Fitting a nanobody to a bacterial peptidyl-prolyl isomerase

The site on this bacterial peptidyl-prolyl cis-trans isomerase poses a problem of mixed chemistry. Aromatic and aliphatic side chains offer nonpolar surface to bury, but among them lie hydroxyls, backbone groups and charges that need partners once water is displaced. All structures and binding changes described here come from computation, and no measurement has confirmed them.

Target sequence: MKRIFSRRLALLLVAGIFSIAGCSDQPLIGGGGGETDTASGLVKTDILLGEGGVAAARRKVTVHYTGWLYDENAPENKGKKFDSSRDSGKPYSFQLGAGQVIKGWDVGVSGMKEGGRRTLTIPPGLGYGARGYSNMIPANATLIFDVEMLGVD

Starting nanobody sequence: QVQLVESVGGLVQPGDSLRLSCAASGPTFSKYFMAWFRQVPGKEREFVSHIATDGFTIYADSVEGRFTISRDSAKRTVYLQMNTLAPEDTAAYYCAAASPGTMMPFASSRYDSWGQGTLVTVSS

Structure prediction before any mutation:
Amino acid sequence: MKRIFSRRLALLLVAGIFSIAGCSDQPLIGGGGGETDTASGLVKTDILLGEGGVAAARRKVTVHYTGWLYDENAPENKGKKFDSSRDSGKPYSFQLGAGQVIKGWDVGVSGMKEGGRRTLTIPPGLGYGARGYSNMIPANATLIFDVEMLGVD
Amino acid sequence: QVQLVESVGGLVQPGDSLRLSCAASGPTFSKYFMAWFRQVPGKEREFVSHIATDGFTIYADSVEGRFTISRDSAKRTVYLQMNTLAPEDTAAYYCAAASPGTMMPFASSRYDSWGQGTLVTVSS
């Protein structure tokens, strides 16, 4: 299942010889860490940097998390809560980069260290898309998650 | 904790169909999310399909269009209809249930209860 192809790459090559002017208007981030180089709309905000092992593709990670629907009028943009591993008390484990979670998590959890805490704002295209999920996630919802990295194996 | 028992699997030929069932015991079948996973020895369990309490379904790309998950609350049973079976579908198939409120259906760690598994073999 290899979908990342090809048409987009071709377009990019043609434009490449004409330089780009790229003009990326200024990233607001001054530091080196925050990667805002993509137009995906994913926003990662580290609340606490961890010190242990680093979450990377193919590693099994264990987290606690809480997810809310994004609401620009709510405190911290956290609208209706729709899920939390803390409600059951069971941490959630998955293999990073393997499509076992929504795409915004595979991308957004990467780089976290054990002990770290990060907030993710996930646009619909990296979340549940136009279908949503059941009656809990509406179509085209932006999501916000707090993620605490408990372990990297 | 709900107990889950899968039907007997089988040995079939490529292109055949097979229907698995999973009987659940426990007081509140209707509020569990149900799923099927499969496992080839030496590999991690792989997501196959999921059905939410309201009937919303999700399928792994490798089975979408060929497999159908469904549930029957009166019989406390979840089903996996597997059509157009191929040798790569050979695996132990597991029925799984998740506690209410679980929204991450793809990872096996989200499921609290598991059947013992049933072997499906598609000859090559």
């Amino acid at each position: 299942m290899k979908r990342i192809f090809s048409r987009r790459l071709a377009l990019l090559l043609v434009a490449g010889i004409f330089s780009i002017a790229g003009c990326s208007d200024q990233p607001l981030i001054g530091g080196g860490g925050g990667e805002t180089d993509t137009a995906s709309g994913l926003v990662k905000t580290d609340i606490l940097l961890g010190e242990g092992g680093v979450a990377a593709a193919r590693r099994k990670v264990t987290v606690h998390y809480t997810g809310w629907l994004y609401d620009e009028n709510a405190p911290e943009n956290k609208g209706k809560k729709f899920d939390s591993s803390r409600d059951s008390g069971k941490p959630y484990s998955f293999q990073l980069g393997a499509g076992q979670v929504i795409k915004g998590w595979d991308v957004g959890v990467s780089g976290m260290k054990e002990g770290g805490r990060r907030t993710l704002t996930i646009p619909p295209g990296l979340g549940y898309g136009a279908r949503g999920y059941s009656n809990m996630i509406p179509a085209n919802a932006t999501l916000i998650f707090d993620v605490e990295m408990l372990g990297v194996d | 904790q709900v107990q889950l028992v899968e039907s007997v699997g089988g040995l079939v030929q490529p292109g055949d169909s097979l229907r698995l069932s999973c009987a659940a015991s426990g007081p509140t079948f209707s509020k569990y999310f149900m799923a099927w996973f499969r496992q080839v020895p030496g590999k991690e369990r792989e997501f196959v399909s999921h059905i939410a309490t309201d009937g919303f379904t999700i399928y792994a790309d490798s089975v979408e269009g060929r497999f159908t998950i469904s549930r029957d609350s009166a019989k406390r049973t979840v089903y996996l209809q597997m059509n157009t079976l191929a040798p790569e579908d050979t695996a132990a198939y597991y029925c799984a249930a998740a506690s209410p409120g679980t929204m991450m259906p793809f990872a096996s760690s989200r499921y609290d209860s598991w059947g013992q598994g049933t072997l499906v073999t598609v000859s090559s």

Residues are numbered sequentially along each chain, without an antibody numbering scheme. Every replacement is in the binder, and each variant is built on and compared with the incumbent, the best design so far.

At the start, the binder's CDR2 loop uses His50, Asp54, Phe56 and Ile58 to hold the target loop spanning Arg131 to Ser134. In CDR3, Met103 hydrogen-bonds through its backbone to target Asp83 and Tyr128, while Met104 lies against target Tyr92, Trp105 and Phe145.

What does p.Pro100Arg/p.Phe106Trp/p.Ala107Asp do in CDR3?

Prediction: A large gain, making this variant the incumbent. Phe106 lies against target Gln100 and Val101, whereas Trp106 reaches Phe5 and Tyr128 and hydrogen-bonds to the Gln100 backbone. Asp107 keeps alanine's contact with target Tyr92 and adds a hydrogen bond to it. Arg100 only grazes target Asp87 and Ser88, where proline has no steady partner. The binder shifts, giving up a salt bridge from its Asp112 to target Lys90. The new hydrogen bonds plausibly help, but no replacement can be credited separately.

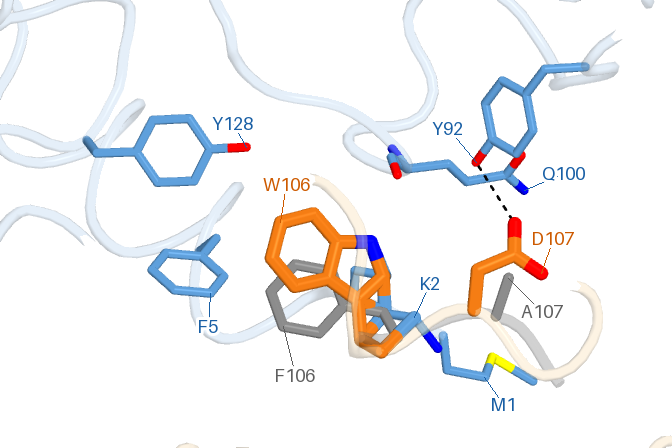
Replacements p.Phe106Trp/p.Ala107Asp are shown near target Phe5, Tyr92, Gln100 and Tyr128, with old side chains gray, new ones orange and target residues blue. Here and below, any dashes link polar atoms that lie close in one sampled model; only those that persist from model to model count as bonds in the text.

How does p.Met104Leu fare in CDR3?

Prediction: Computed binding goes down sharply, and the incumbent stays. Met104 rests against target Tyr65 and Tyr92, but the leucine variant has no reliable pose. Leucine is similarly nonpolar, yet branched and less flexible, so it may fit poorly in this particular arrangement of the loop.

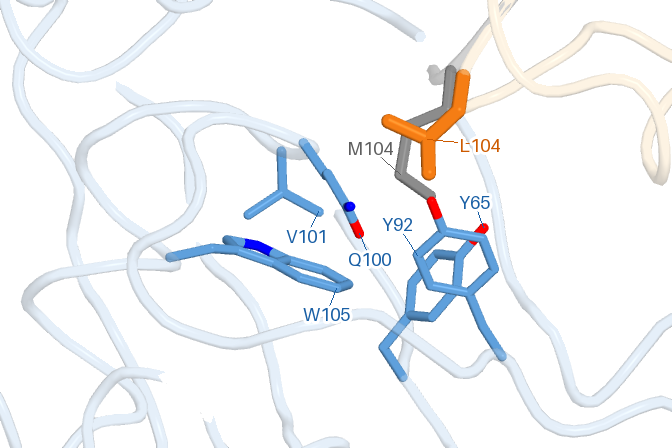
Replacement p.Met104Leu is shown with target Tyr65, Tyr92, Val101 and Trp105.

What follows from p.Phe56Ser/p.Pro105Ile/p.Trp106Arg, spread over CDR2 and CDR3?

Prediction: The combination is computed to be unfavorable and is set aside. Ser56 hydrogen-bonds to the backbone of target Ser134 but loses phenylalanine's contact with Arg131. Ile105 only brushes target Tyr133, which proline lies against. Arg106 meets target Gln100 without tryptophan's hydrogen bond or aromatic partners. The shifted pose adds a salt bridge from binder Asp61 to target Lys103, apparently too little to repay the lost packing.

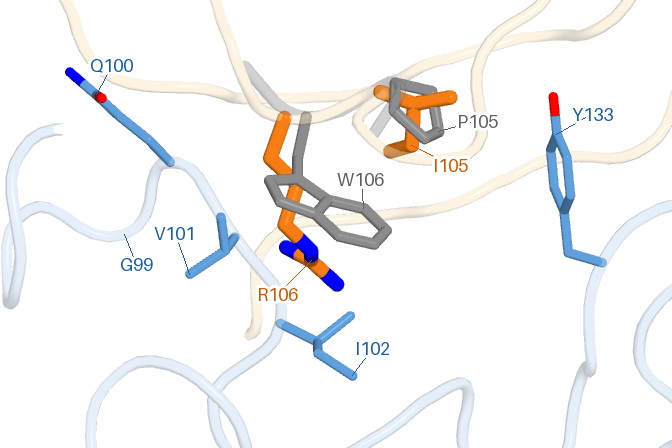
Replacements p.Pro105Ile/p.Trp106Arg appear beside target Gln100, Val101, Ile102 and Tyr133.

What is the effect of p.Ala52Arg in CDR2?

Prediction: A large loss, leaving the incumbent in place. Ala52 makes only light contact with target Tyr133 and Ser134, and with arginine no dependable complex emerges. A long, charged side chain may lack room where the two loops meet.

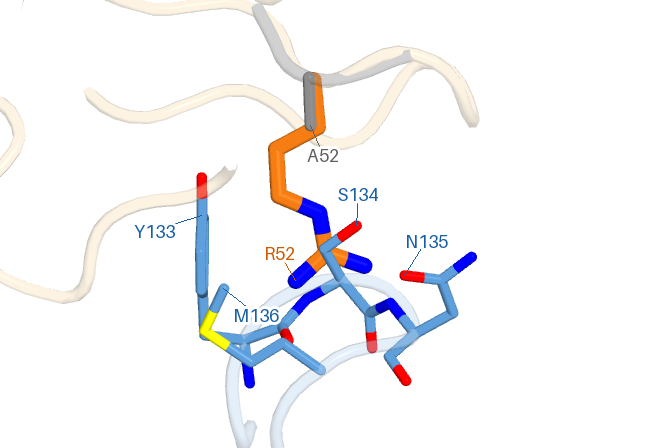
Replacement p.Ala52Arg is drawn with target Tyr133, Ser134, Asn135 and Met136.

Where does p.Gly101Lys, in CDR3, leave the design?

Prediction: Predicted affinity falls steeply, so glycine stays. Gly101 skims target Asp83 and Met136. Lysine presses on Met136, while binder Met103 loses target Ile102 and binder Met104 trades Tyr65 for Val101 and Trp105. Adding a side chain here seems to disturb how its neighbors sit.

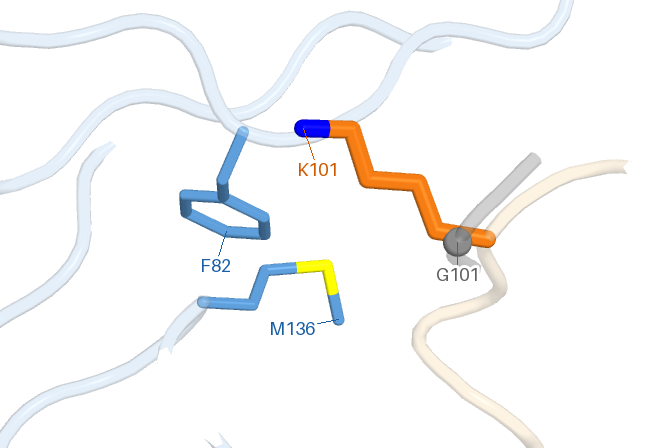
Replacement p.Gly101Lys is shown near target Phe82 and Met136.

How does the CDR3 pair p.Arg100Gly/p.Asp107Leu compare?

Prediction: It is predicted to be strongly deleterious and is dropped. No trustworthy pose remains to inspect. Leucine cannot supply Asp107's hydrogen bond to target Tyr92, and glycine removes Arg100's faint contacts and may loosen the loop. Either could be responsible.

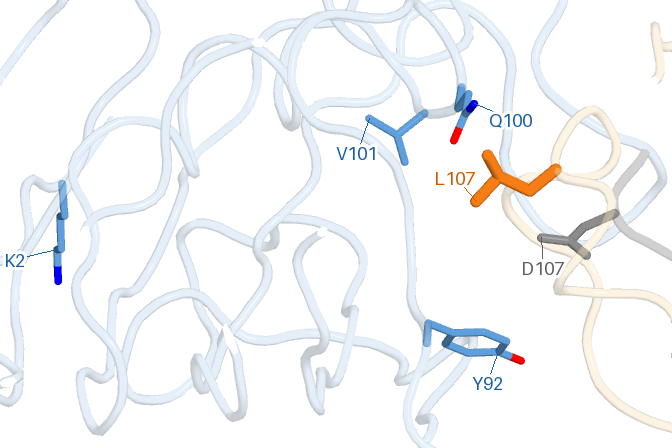
Replacement p.Asp107Leu appears with target Tyr92, Gln100 and Val101.

What happens with p.Phe56Arg/p.Met103Leu, one in each contacting loop?

Prediction: Computed binding drops far below the incumbent's, which is retained. The variant cannot be placed with confidence. Met103 occupies a pocket formed by target Tyr65, Phe82, Asp83, Ile102, Trp105 and Phe145, which the shorter leucine may fill poorly. Arg56 would also put a positive charge beside target Arg131.

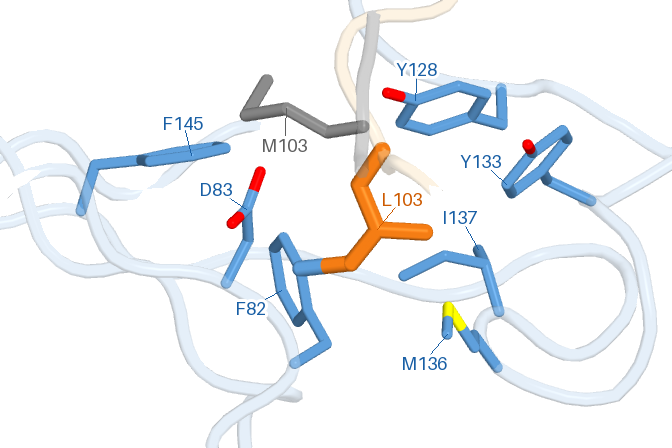
Replacement p.Met103Leu is shown among target Phe82, Asp83, Tyr128 and Phe145.

What comes of p.Phe56Ser/p.Trp106Phe/p.Asp107Asn?

Prediction: A large loss, and none is kept. Ser56 retains only a slight touch on target Ser134. Phe106 gives up tryptophan's bond to the target Gln100 backbone and settles against Tyr92, Val101 and Trp105, with a backbone hydrogen bond to Tyr92. Asn107 bonds to target Tyr65 instead of Tyr92. As the pose moves, binder Met103 loses target Tyr65 and Ile102, suggesting that both loops are less well seated.

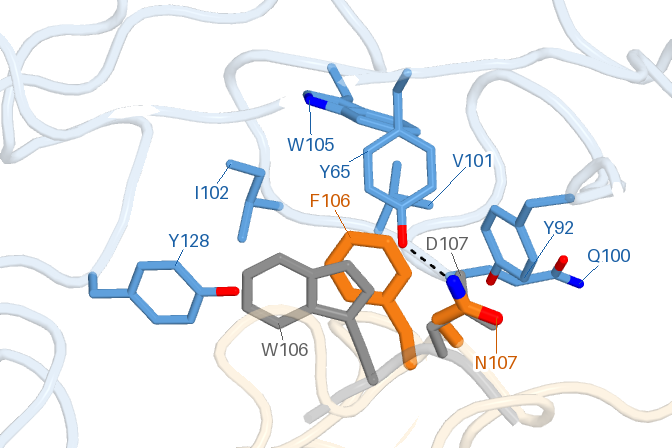
Replacements p.Trp106Phe/p.Asp107Asn are drawn beside target Tyr65, Tyr92, Gln100 and Trp105.

How does p.Ile58Asn affect the design at CDR2?

Prediction: It is computed to be highly unfavorable, so isoleucine remains. Ile58 lies against target Ile4, Phe5 and Tyr133. Asparagine exchanges this packing for a hydrogen bond to target Arg131, and binder Arg100 gains a salt bridge to target Asp87. Nonpolar cover here seems to be worth more than those polar additions.

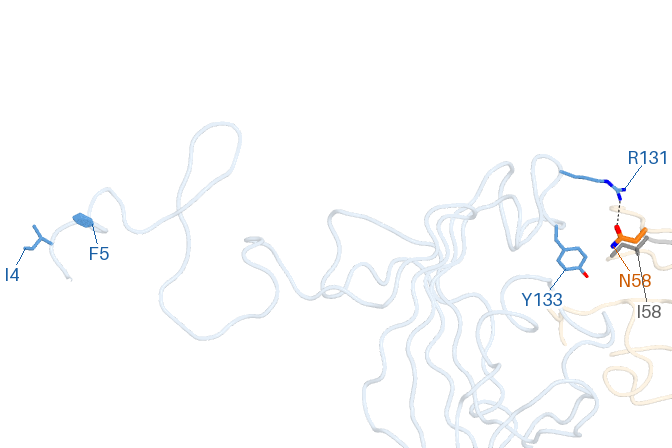
Replacement p.Ile58Asn is shown with target Ile4, Phe5, Arg131 and Tyr133.

What is expected of p.His50Tyr/p.Phe56Leu/p.Gly101Arg across the two loops?

Prediction: Predicted affinity falls a long way, and the incumbent stands. No credible pose is found, so the cause is uncertain. The variant alters His50, which hydrogen-bonds to target Tyr133, removes the Phe56 ring beside it, and adds bulk at Gly101.

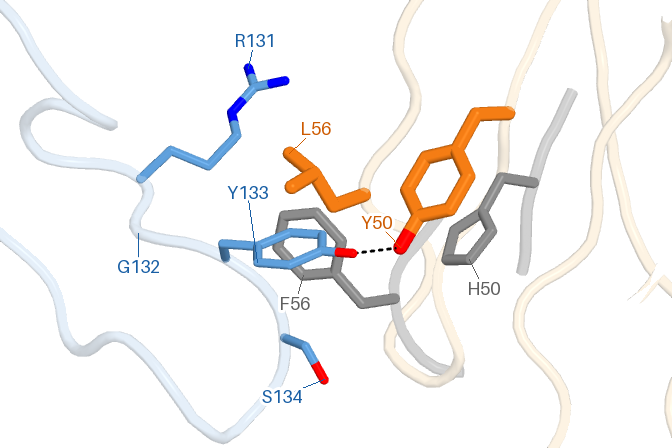
Replacements p.His50Tyr/p.Phe56Leu appear along target Arg131, Gly132, Tyr133 and Ser134.

What does p.Met103Phe/p.Arg110Phe bring to CDR3?

Prediction: A gain, and both replacements pass into a new incumbent. Phe103 keeps methionine's pocket contacts and its backbone hydrogen bonds to target Asp83 and Tyr128, and adds packing against Tyr128. Phe110 stays against target Tyr92 but lacks arginine's hydrogen bond to Tyr65. The pose shifts, moving binder Met104 from target Tyr65 to Val101. A ring plausibly suits the aromatic pocket, although the two contributions cannot be separated.

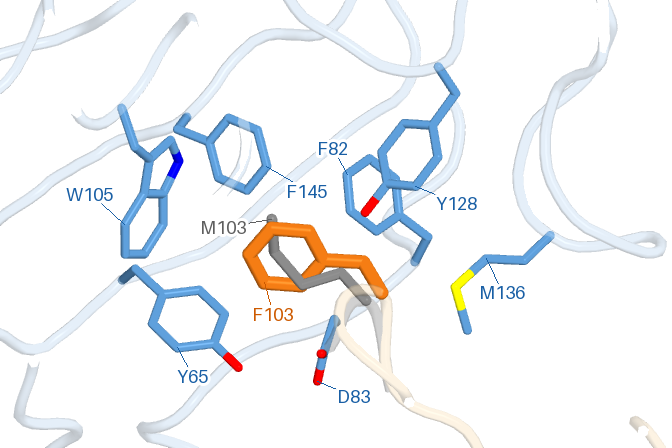
Replacement p.Met103Phe is shown among target Tyr65, Phe82, Asp83, Trp105, Tyr128 and Phe145.

How does p.Phe56Tyr/p.Thr57Val/p.Ser109Pro perform?

Prediction: Computed binding goes down markedly, and the variant is discarded. Tyr56 hydrogen-bonds to target Arg131 and the Gly132 backbone, but position 57 loses its backbone bond to Arg131. Pro109 lacks even serine's glancing contact with target Tyr92, and the binder shifts. These contacts do not clearly explain so large a loss.

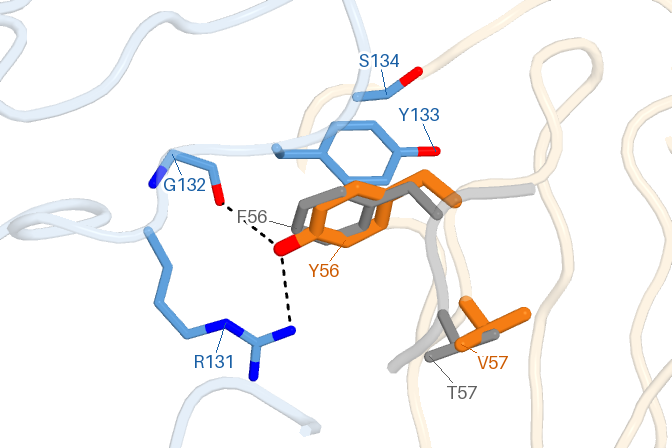
Replacements p.Phe56Tyr/p.Thr57Val are drawn with target Arg131, Gly132, Tyr133 and Ser134.

What results from p.His50Leu/p.Ala52Ile/p.Phe103Lys?

Prediction: The set is predicted to be severely deleterious and is not adopted. Its pose is unreliable, but each replacement has a possible cost. Leu50 cannot form histidine's hydrogen bond to target Tyr133, Ile52 may crowd the same loop, and Lys103 would bring a charge into a largely nonpolar pocket.

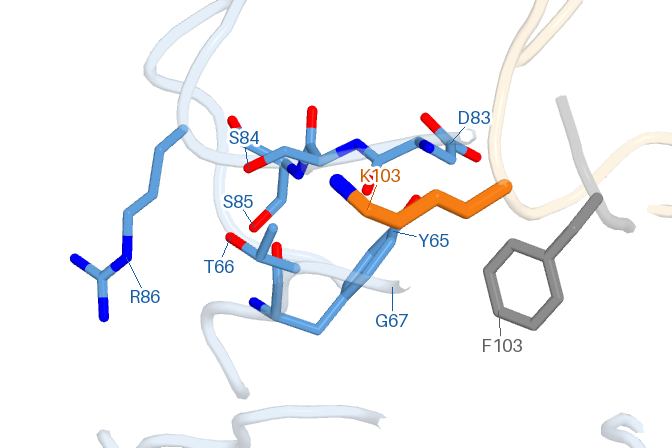
Replacement p.Phe103Lys is shown near target Tyr65, Asp83 and Ser84.

What does p.Asp107Tyr change in CDR3?

Prediction: Predicted affinity falls substantially, so aspartate is kept. Tyrosine lies against target Tyr92 and Gln100 but loses aspartate's hydrogen bond to Tyr92. A compact, charged acceptor appears to suit this spot better than a bulky ring.

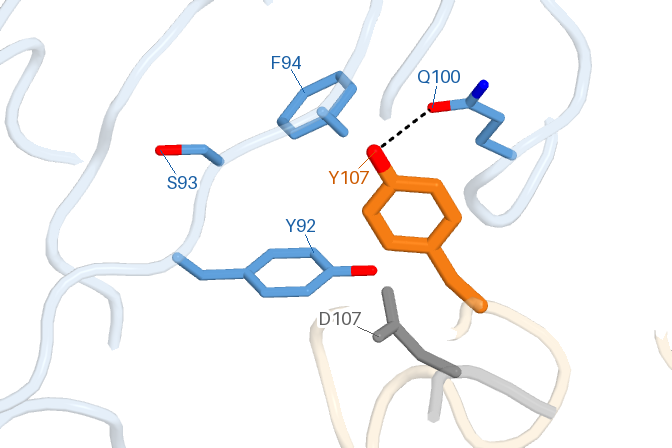
Replacement p.Asp107Tyr appears beside target Tyr92, Ser93, Phe94 and Gln100.

How does the CDR3 pair p.Gly101Leu/p.Ser109Arg fare?

Prediction: A large loss, with no change of incumbent. Leu101 reaches target Tyr133 and Met136, and Arg109 bonds to the backbone of target Ser93, where the old residues barely engage the surface. However, the binder shifts: His50 loses its packing on target Tyr133, and Trp106 loses target Ile102 and Tyr128. The new contacts seem to come at the expense of established ones.

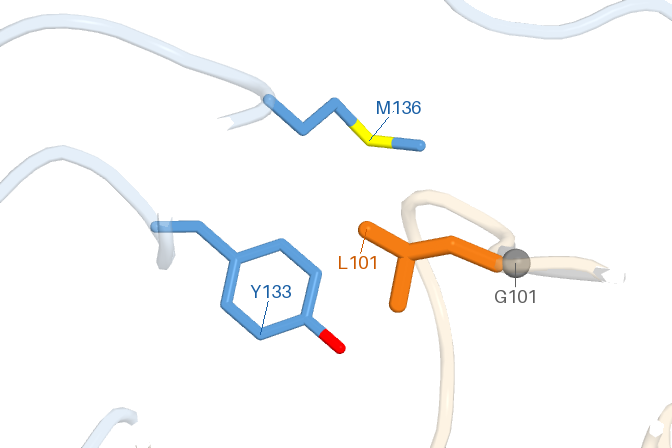
Replacement p.Gly101Leu is shown with target Tyr133 and Met136.

What does p.Met104Leu do on the present incumbent?

Prediction: It is predicted to be beneficial and is carried forward. Leucine meets the same target residues as methionine, Tyr92 and Val101, so the contacts alone do not explain the gain. The same replacement brings a large predicted loss before Phe103 and Phe110 arrive. Their arrival moves position 104 away from target Tyr65, perhaps into a space that suits a branched side chain.

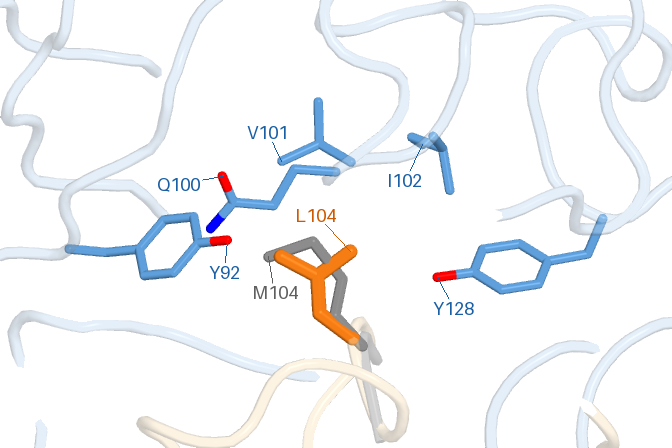
Replacement p.Met104Leu is drawn near target Tyr92, Gln100, Val101 and Ile102.

What is the effect of p.Phe56Ser alone in CDR2?

Prediction: Computed binding goes down sharply, and phenylalanine stays. Its ring spans target Arg131, Tyr133 and Ser134, whereas serine reaches only Ser134. The pose shifts, and binder Thr57 loses its backbone bond to target Arg131. The ring probably both covers this loop and positions its neighbor.

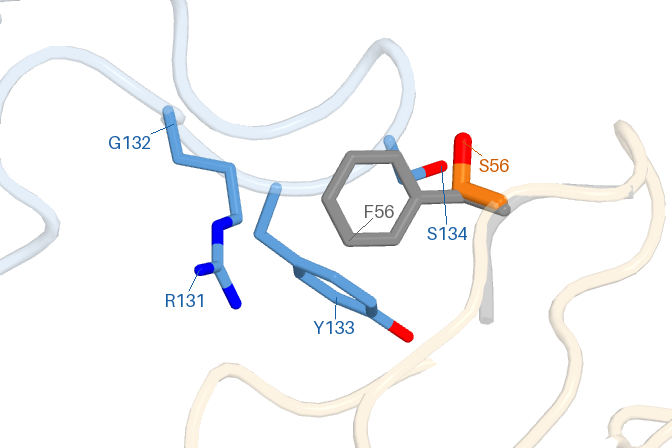
Replacement p.Phe56Ser is shown along target Arg131, Gly132, Tyr133 and Ser134.

The best design overall carries p.Pro100Arg/p.Met103Phe/p.Met104Leu/p.Phe106Trp/p.Ala107Asp/p.Arg110Phe, all in CDR3. It has a confidently modelled interface and a large predicted gain over the start.

Final nanobody sequence: QVQLVESVGGLVQPGDSLRLSCAASGPTFSKYFMAWFRQVPGKEREFVSHIATDGFTIYADSVEGRFTISRDSAKRTVYLQMNTLAPEDTAAYYCAAASRGTFLPWDSSFYDSWGQGTLVTVSS

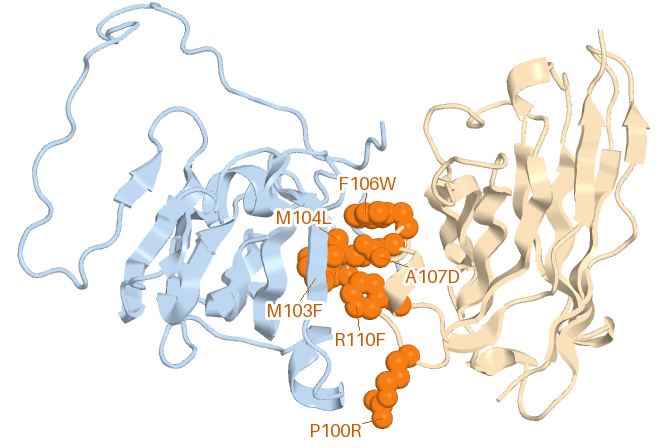
The whole final complex is shown with the target pale blue, the binder pale orange and side chains that differ from the start as orange spheres.

The predictions favor a binder that fills the target's aromatic pocket while holding the loop around target Tyr133. In CDR3, they favor Phe103 in the pocket, with its backbone bonded to target Asp83 and Tyr128, and nonpolar Leu104 against target Tyr92 and Val101, provided Phe103 and Phe110 accompany it. Trp106 supplies a broad ring and a hydrogen bond to the target Gln100 backbone, while compact Asp107 bonds to target Tyr92 and Gln100. Support for Phe103, Trp106 and Phe110 comes only from combined replacements.

In CDR2, the predictions favor keeping aromatic Phe56 and nonpolar Ile58 against target Tyr133, alongside the hydrogen bonds from His50, Asp54 and the Thr57 backbone. They argue against enlarging binder Ala52 or Gly101, putting small polar side chains at 56 or 58, and placing a bulky ring at 107. An extra hydrogen bond or salt bridge is not expected to help when it costs established packing.